Engineer: Which surface does this 72-residue minibinder cover on its target, a PEP-CTERM sorting domain-containing protein from Pseudoduganella buxea?

Target: MLKQLIVVGALGACTLAHAEVKDLQVVFKGFINERTNTFDPNGRLQAFFSVDDLNNDGSYSLDEVVYFQAGSIYGTGCGDDYPVFTCLSSFSYTPGSAPIFQAEYAVHDEMFYRSESWNTGVSYSNSFSSMWGNSYYYGYRWTAETQTYVLSATAAVPEPEQYAMLGLGLAGLLAFSRRKRG

Starting binder: QIINLRIFSGDDNKTVTLYINEDDSITAEDDSVIIVDDDSDYPELMDYDSETNTVTVYGKEEAIKQIKKMAQ

Computed backbone of the complex, before any changes:
């Protein structure tokens, strides 16, 4: 179809202008450690997510997350494939603010129960128990002192100024050659 | 390879430039970036200290892979 040729050209233009998925990392640092019930300034949680910036409204909702990984949680939807359950059930991110999400992972069969739960701004937990009595629990609670920072990286484009200078030079040459005061 | 690393923390917006050399070593021109040549197992790839406005980059294979992935 004739549209296929136009789409190929438009795809090239779209990928240059707007097509990029942004890969981001969030780090939360400083928590009450629930095992000691004391503030641990070095307690750290991290998550990775990718967002599609198609709607231009300056914030990202669950539907705009195309990749998510936090601890044992992988993926942007909810899946129940016995004995494993995993779910990213809410997500909101506005650049300049802390990402907010809720996510859960669980493995539950007759011998083991393990769960990991993220409720950002409130709590994180990671627990395990077995029919043989082995268990652990790790938990963090958010406080007013909990830091959040979001990281992104881009390849540097070295010469916007140099291309601007070249453009100005070319424009000057064209203006100079068009002197018609004669 | 030249990579701009951007950190958002509340109202703060910091950008640092990292150079990934052909041997996968990382260097930086900004004094606020600390490169740690640590062969430990992990888990921190990068860290930010808001009190000193300092970025620590761990110069290990997994950190380099992550930075390159984010910069694609």
């Amino acid at each position: 179809m004739l549209k296929q040729l136009i789409v190929v050209g438009a795809l090239g233009a779209c990928t240059l202008a707007h097509a990029e998925v942004k890969d981001l990392q969030v780090v939360f640092k400083g928590f009450i450690n629930e095992r000691t019930n004391t503030f641990d300034p070095n307690g750290r949680l991290q998550a990775f997510f990718s967002v599609d910036d198609l709607n231009n409204d300056g914030s990202y909702s669950l539907d705009e997350v195309v990749y998510f990984q936090a601890g044992s949680i992988y993926g942007t939807g909810c899946g129940d494939d016995y004995p494993v359950f995993t779910c990213l059930s809410s997500f909101s991110y506005t650049p300049g603010s802390a990402p907010i999400f809720q996510a859960e992972y669980a493995v539950h069969d007759e011998m083991f129960y393990r769960s990991e739960s993220w409720n950002t701004g409130v709590s994180y937990s990671n627990s395990f128990s077995s029919m043989w009595g082995n268990s652990y629990y790790y938990g963090y609670r958010w406080t007013a002192e909990t830091q959040t920072y979001v990281l992104s990286a881009t390849a540097a484009v070295p010469e916007p100024e140099q291309y601007a200078m070249l453009g100005l030079g070319l424009a000057g040459l064209l203006a100079f050659s068009r002197r018609k005061r004669g | 390879q030249i990579i701009n690393l951007r950190i958002f923390s509340g109202d703060d917006n910091k950008t640092v430039t990292l150079y990934i050399n052909e041997d996968d070593s990382i260097t930086a021109e900004d004094d606020s970036v600390i490169i740690v040549d640590d062969d430990s197992d992990y888990p921190e790839l990068m860290d930010y200290d808001s009190e000193t406005n300092t970025v620590t980059v761990y110069g290990k294979e997994e950190a380099i892979k992550q930075i390159k992935k984010m910069a694609q």

Analyst: Mostly beta strands. The binder's first strand pairs with the target's V150 to T154 stretch through backbone hydrogen bonds. Binder I7, M46 and Y48 cover target Y149 and L151, while the binder's helix lays M70 and A71 alongside. All structures and outcomes here are computed, with no experiment behind them.

Engineer: Would N4D/I7M be a step backward?

Analyst: Yes, predicted binding worsens greatly. Binder N4 pairs with the backbone of target T154, and I7 rests on target Y149 and L151. The mutant has no reliable placement, so neither the new charge nor the lost branching can be singled out.

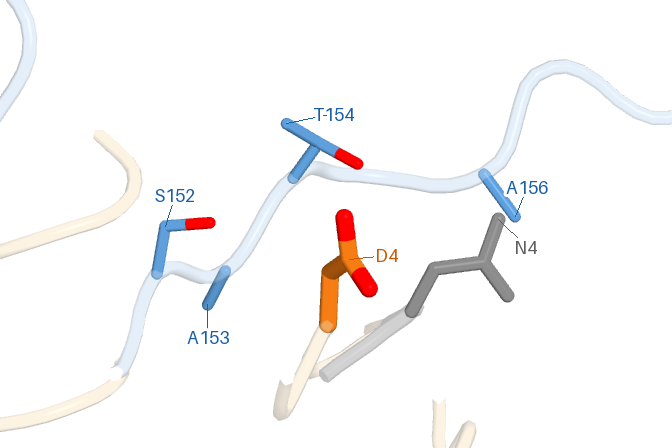
N4D laid onto the earlier pose, with the old side chain gray, the new one orange, and target S152, A153, T154 and A156 blue. Throughout, dashed lines are the polar contacts of just the one model drawn; the text follows the consensus of the predictions, so the two can differ.

Engineer: What happens with Y48R/K69D?

Analyst: Modelled binding gets weaker. The binder sits differently, losing Y48's packing and backbone hydrogen bond with target Y149, and K69's faint contact with target D23. Arginine may be a poor substitute for the aromatic ring, though the charge reversal could also contribute.

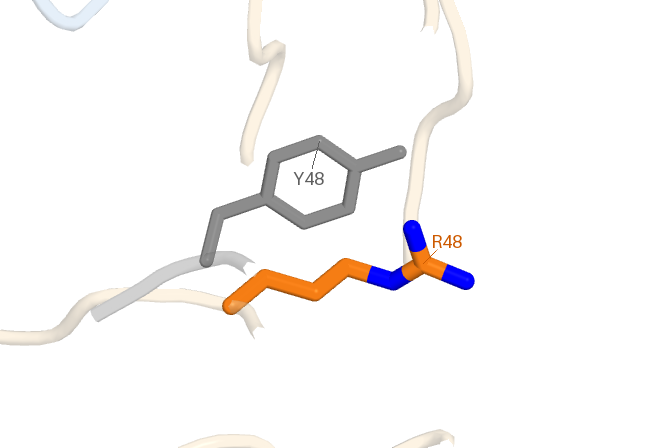
Y48R, with the old binder laid onto the new pose and no target residue near enough to draw.

Engineer: Does the binder attach better after S50Q/M70Q?

Analyst: No, it is predicted to attach less well. Binder S50 hydrogen-bonds to target Q147, and M70 lies against target L151 and S152. A polar amide may suit methionine's site poorly, but the mutant's position is too uncertain to tell.

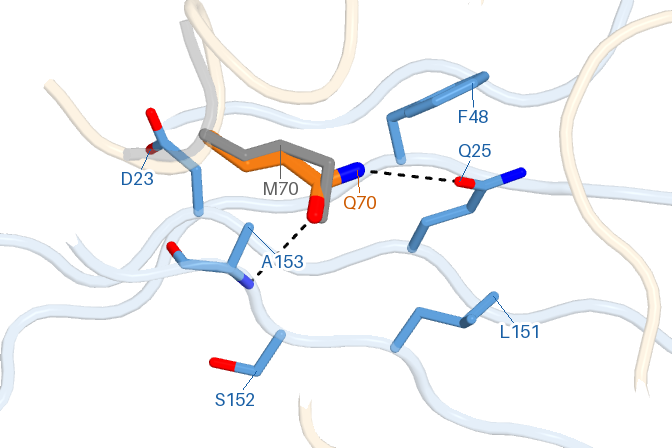
M70Q among target D23, Q25, F48 and L151.

Engineer: Does I2L/Y48D lose or gain affinity?

Analyst: It loses a great deal of predicted affinity. Binder I2 ordinarily holds target A156, and Y48 covers target Y149, but the mutant finds no dependable pose. Both mutants that put a charge at binder position 48 suffer, suggesting the ring matters, although neither isolates it.

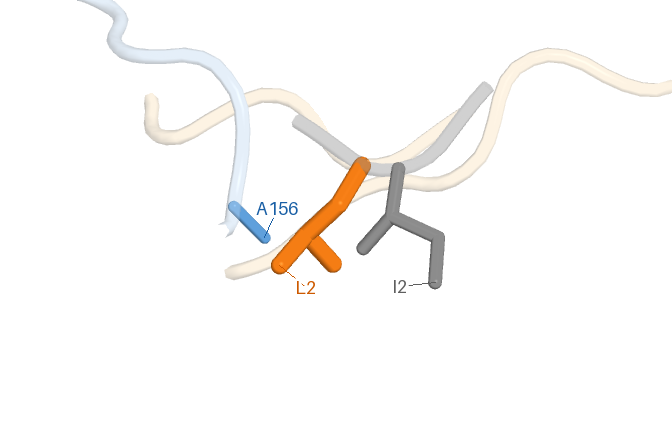
I2L laid onto the earlier pose, beside target A156.

Engineer: How does binding shift, if at all, with F8W?

Analyst: It hardly shifts in the prediction. Tryptophan keeps the backbone bond to target V150 and adds packing on target V150 and S152, while binder E44 gains a salt bridge to target R44. The extra contact brings no clear benefit, so the starting design stays.

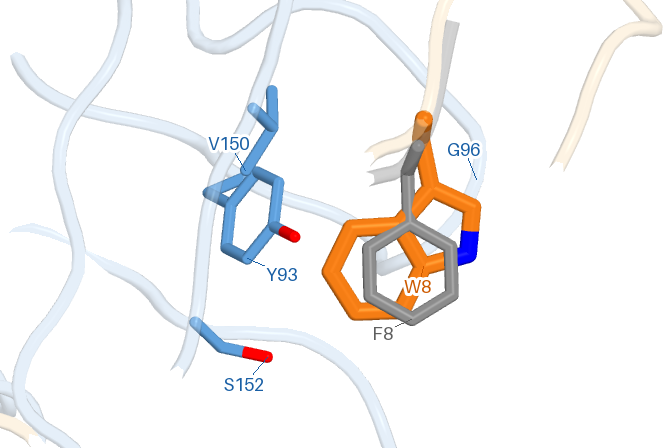
F8W near target Y93, G96, V150 and S152.

Engineer: Is binding lower or higher after F8E/E44Q?

Analyst: Higher, as computed, making this the best design so far. Binder E8 keeps the backbone bond to target V150, while Q44 only grazes target R44 and Q46. The pose shifts, bringing binder L45 onto target F48 and binder D47 onto target R44, and target Y149 trades its hydrogen bond with binder D47 for one with S50. This reseating may explain the gain, and both substitutions carry forward.

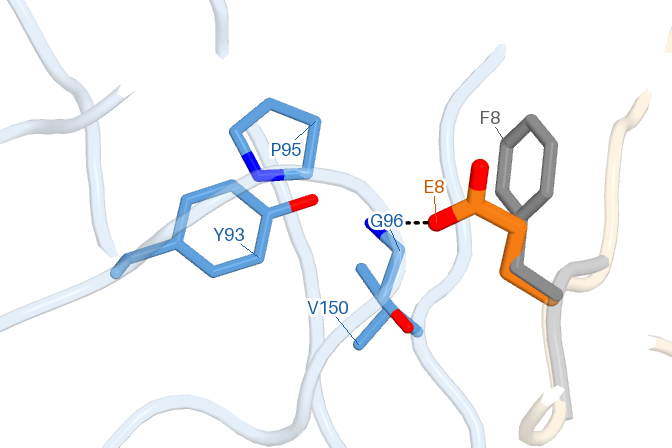
F8E near target Y93, P95, G96 and V150, with the old binder laid onto the new pose.

Engineer: Would I2V/L45F be a step backward from there?

Analyst: No, the prediction is more like standing still. Binder V2 retains target A156 but leaves target L166, and binder residue 45 moves from target F48 to Q25. These exchanges seem to even out, and neither is kept.

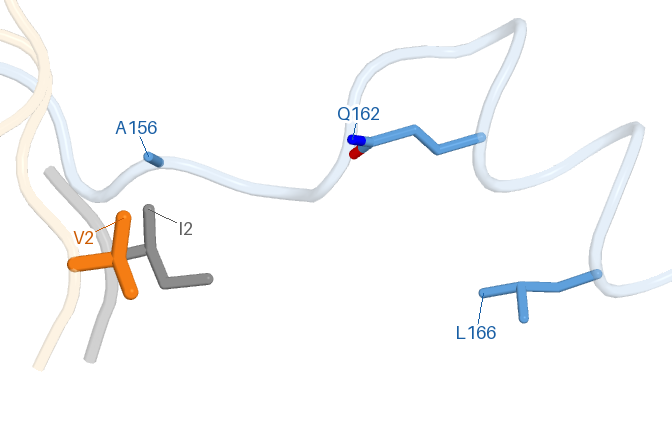
I2V near target A156, Q162 and L166.

Engineer: What happens if we go with Q1Y/E29Q?

Analyst: Predicted binding weakens. Binder Q1 only brushes target A155, and Y1, E29 and Q29 make no lasting contact. Elsewhere, binder L45 leaves target F48 and binder S50 leaves target Y149. Those losses may matter, but their link to these loop substitutions is unclear.

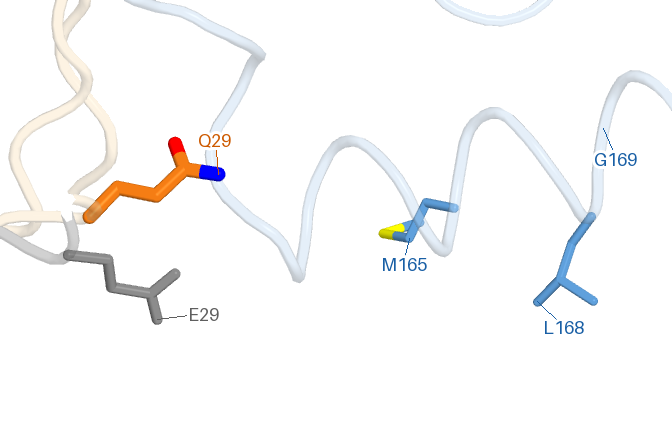
E29Q with target M165, L168 and G169.

Engineer: Does M70I make the binder attach better?

Analyst: No, it is expected to attach far less well. From the binder's helix, M70 now reaches target D23, L24 and A153, whereas isoleucine misses L24. The site probably needs methionine's flexible reach, and branching near the backbone also suits a helix less well.

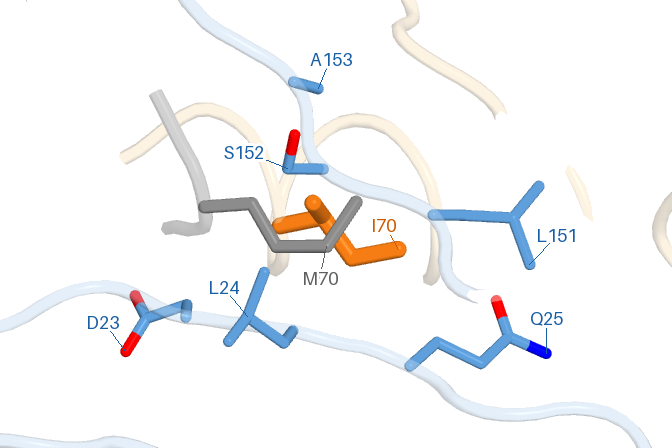
M70I among target D23, L24, Q25 and A153.

Engineer: Does Q1Y/M70I lose or gain affinity against the best design so far?

Analyst: It loses heavily in computed affinity. No trustworthy pose remains to show new contacts. Binder Q1 has little hold on target A155 to lose, and M70I is damaging alone, so it is the likelier cause.

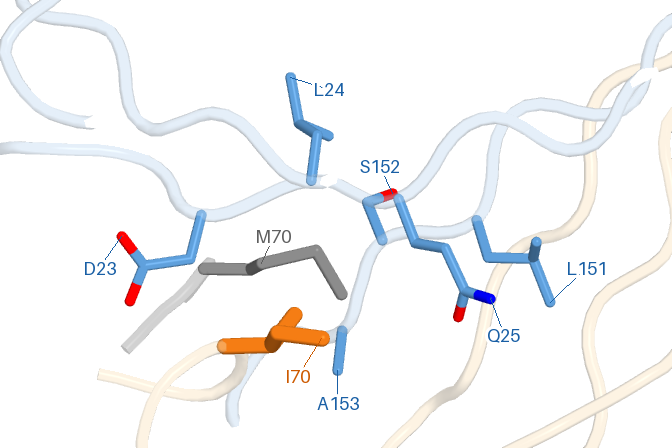
M70I with target D23, L24, L151 and A153.

Engineer: How does binding shift with L5V?

Analyst: Upward in the prediction, so L5V is kept. Leucine in the binder's first strand leans on target L151, whereas valine just skims target S152 and A153. Binder Q44 settles against target R44, while binder S50 loses its bond to target Q147 and binder Q66 leaves target F48. The contacts don't readily explain the gain, but valine's preference for strands might.

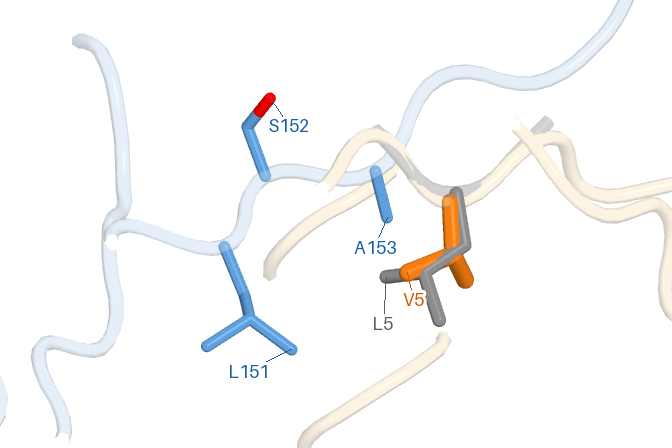
L5V beside target L151, S152 and A153.

Engineer: Is binding lower or higher after N4Q/G10V?

Analyst: Higher, as modelled, and this becomes the best design so far. Binder Q4 preserves the backbone bond to target T154. Where G10 scarcely meets target G96, V10 nestles against target S97 and T148 and pairs with the T148 backbone. Binder D11 also bonds to that backbone, replacing S9, and meets target Q147. Valine plausibly extends the strand pairing, though N4Q may share the credit.

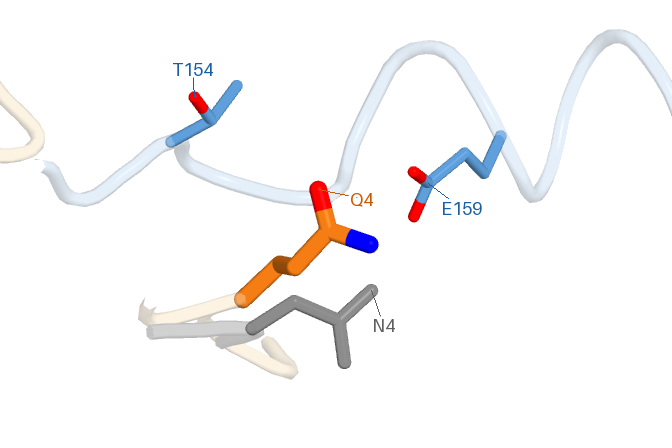
N4Q near target T154 and E159.

Engineer: Would R6T be a step backward?

Analyst: No, predicted binding stands about still. Either residue pairs with target S152 through the backbone, which probably explains why the side chain matters little. Binder R6 stays.

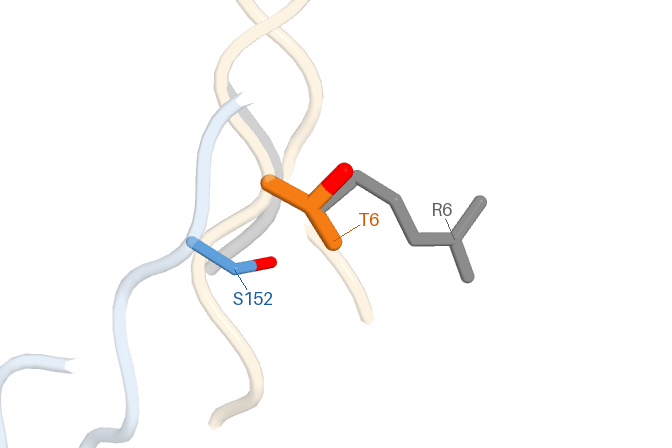
R6T beside target S152.

Engineer: What happens with I2T/R6T?

Analyst: Very little, as modelled binding is roughly unchanged. The backbone bonds to target A156 and S152 survive, though binder I7 slips off target Y149. Threonine, branched like isoleucine, still rests on target A156, which may be all that site needs. Neither substitution is kept.

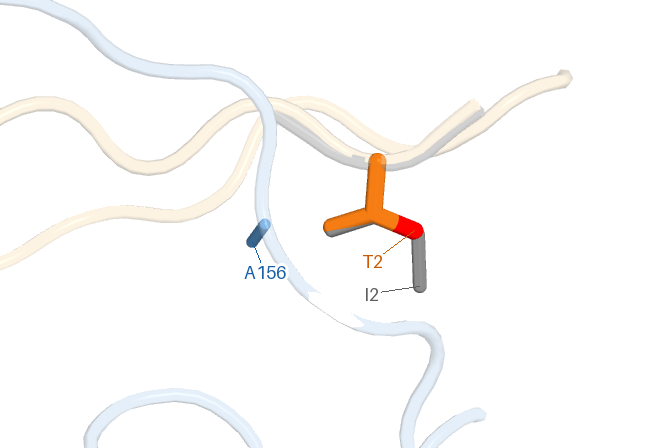
I2T beside target A156, with the old binder laid onto the new pose.

Engineer: Does the binder attach better after R6T/S9L?

Analyst: No, about as before in the prediction. Binder T6 still pairs with target S152, and L9 lies against target Y149 as serine does, although binder Y48 loses its backbone bond to Y149. A larger nonpolar residue seems tolerated, but the best design so far stays.

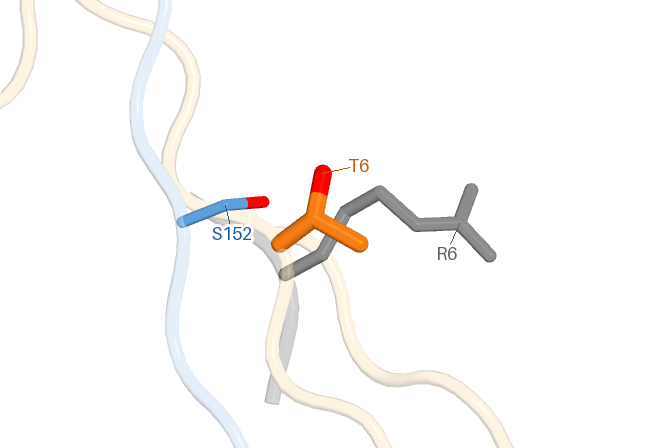
R6T beside target S152, with the old binder laid onto the new pose.

Engineer: Does S9E lose or gain affinity?

Analyst: Predicted affinity falls sharply. Glutamate still lies against target Y149, but binder D11 loses its contact with target Q147 and its bond to target T148. Since leucine is tolerated, charge is a likelier problem than size, perhaps through repulsion from the binder's nearby E8 and D11.

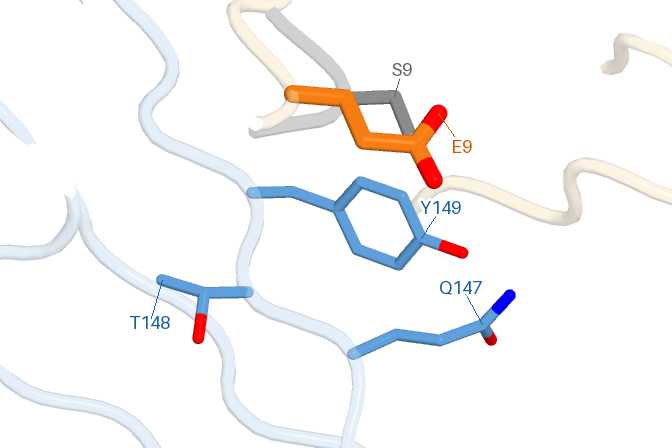
S9E near target Q147, T148 and Y149.

Engineer: How does binding shift with E8S/A71Q?

Analyst: Steeply downward, as computed. Binder S8 retains the pairing with target V150 but lacks E8's packing and hydrogen bond at target G96. Binder A71 fits closely against target A153 and T154, whereas Q71 makes only glancing contact. Serine may be too short and glutamine too bulky, but their effects can't be separated.

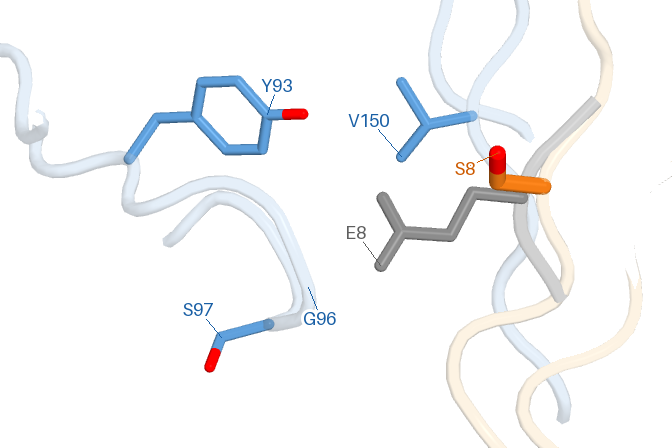
E8S near target Y93, G96, S97 and V150.

Engineer: Which design is best overall?

Analyst: The one carrying N4Q/L5V/F8E/G10V/E44Q, which is predicted to bind far better than the start, with a confidently modelled interface.

Final binder: QIIQVRIESVDDNKTVTLYINEDDSITAEDDSVIIVDDDSDYPQLMDYDSETNTVTVYGKEEAIKQIKKMAQ

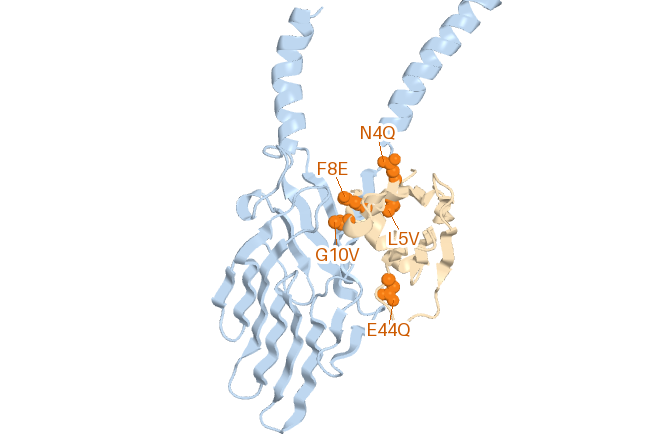
The final complex, with the target pale blue, the binder pale orange, and side chains that differ from the start as orange spheres.

Engineer: What does this target want from a binder?

Analyst: The predictions favor a long backbone pairing, with binder positions 2, 4, 6, 8 and 10 running along target A156 to T148. Positions 2 and 6 tolerate some variety. Valine is favored at 5, while glutamine at 4, glutamate at 8, valine at 10 and glutamine at 44 have support only from paired substitutions.

Beside that strand, the favored design covers target Y149 and L151 with the largely nonpolar I7, M46 and Y48, and its D47 forms salt bridges to target K29 and R44. Its helix offers a long, flexible methionine at 70 and a small alanine at 71. The predictions argue most clearly against isoleucine at binder position 70 and glutamate at 9, and more tentatively against a charge at 48 or glutamine at 70 or 71.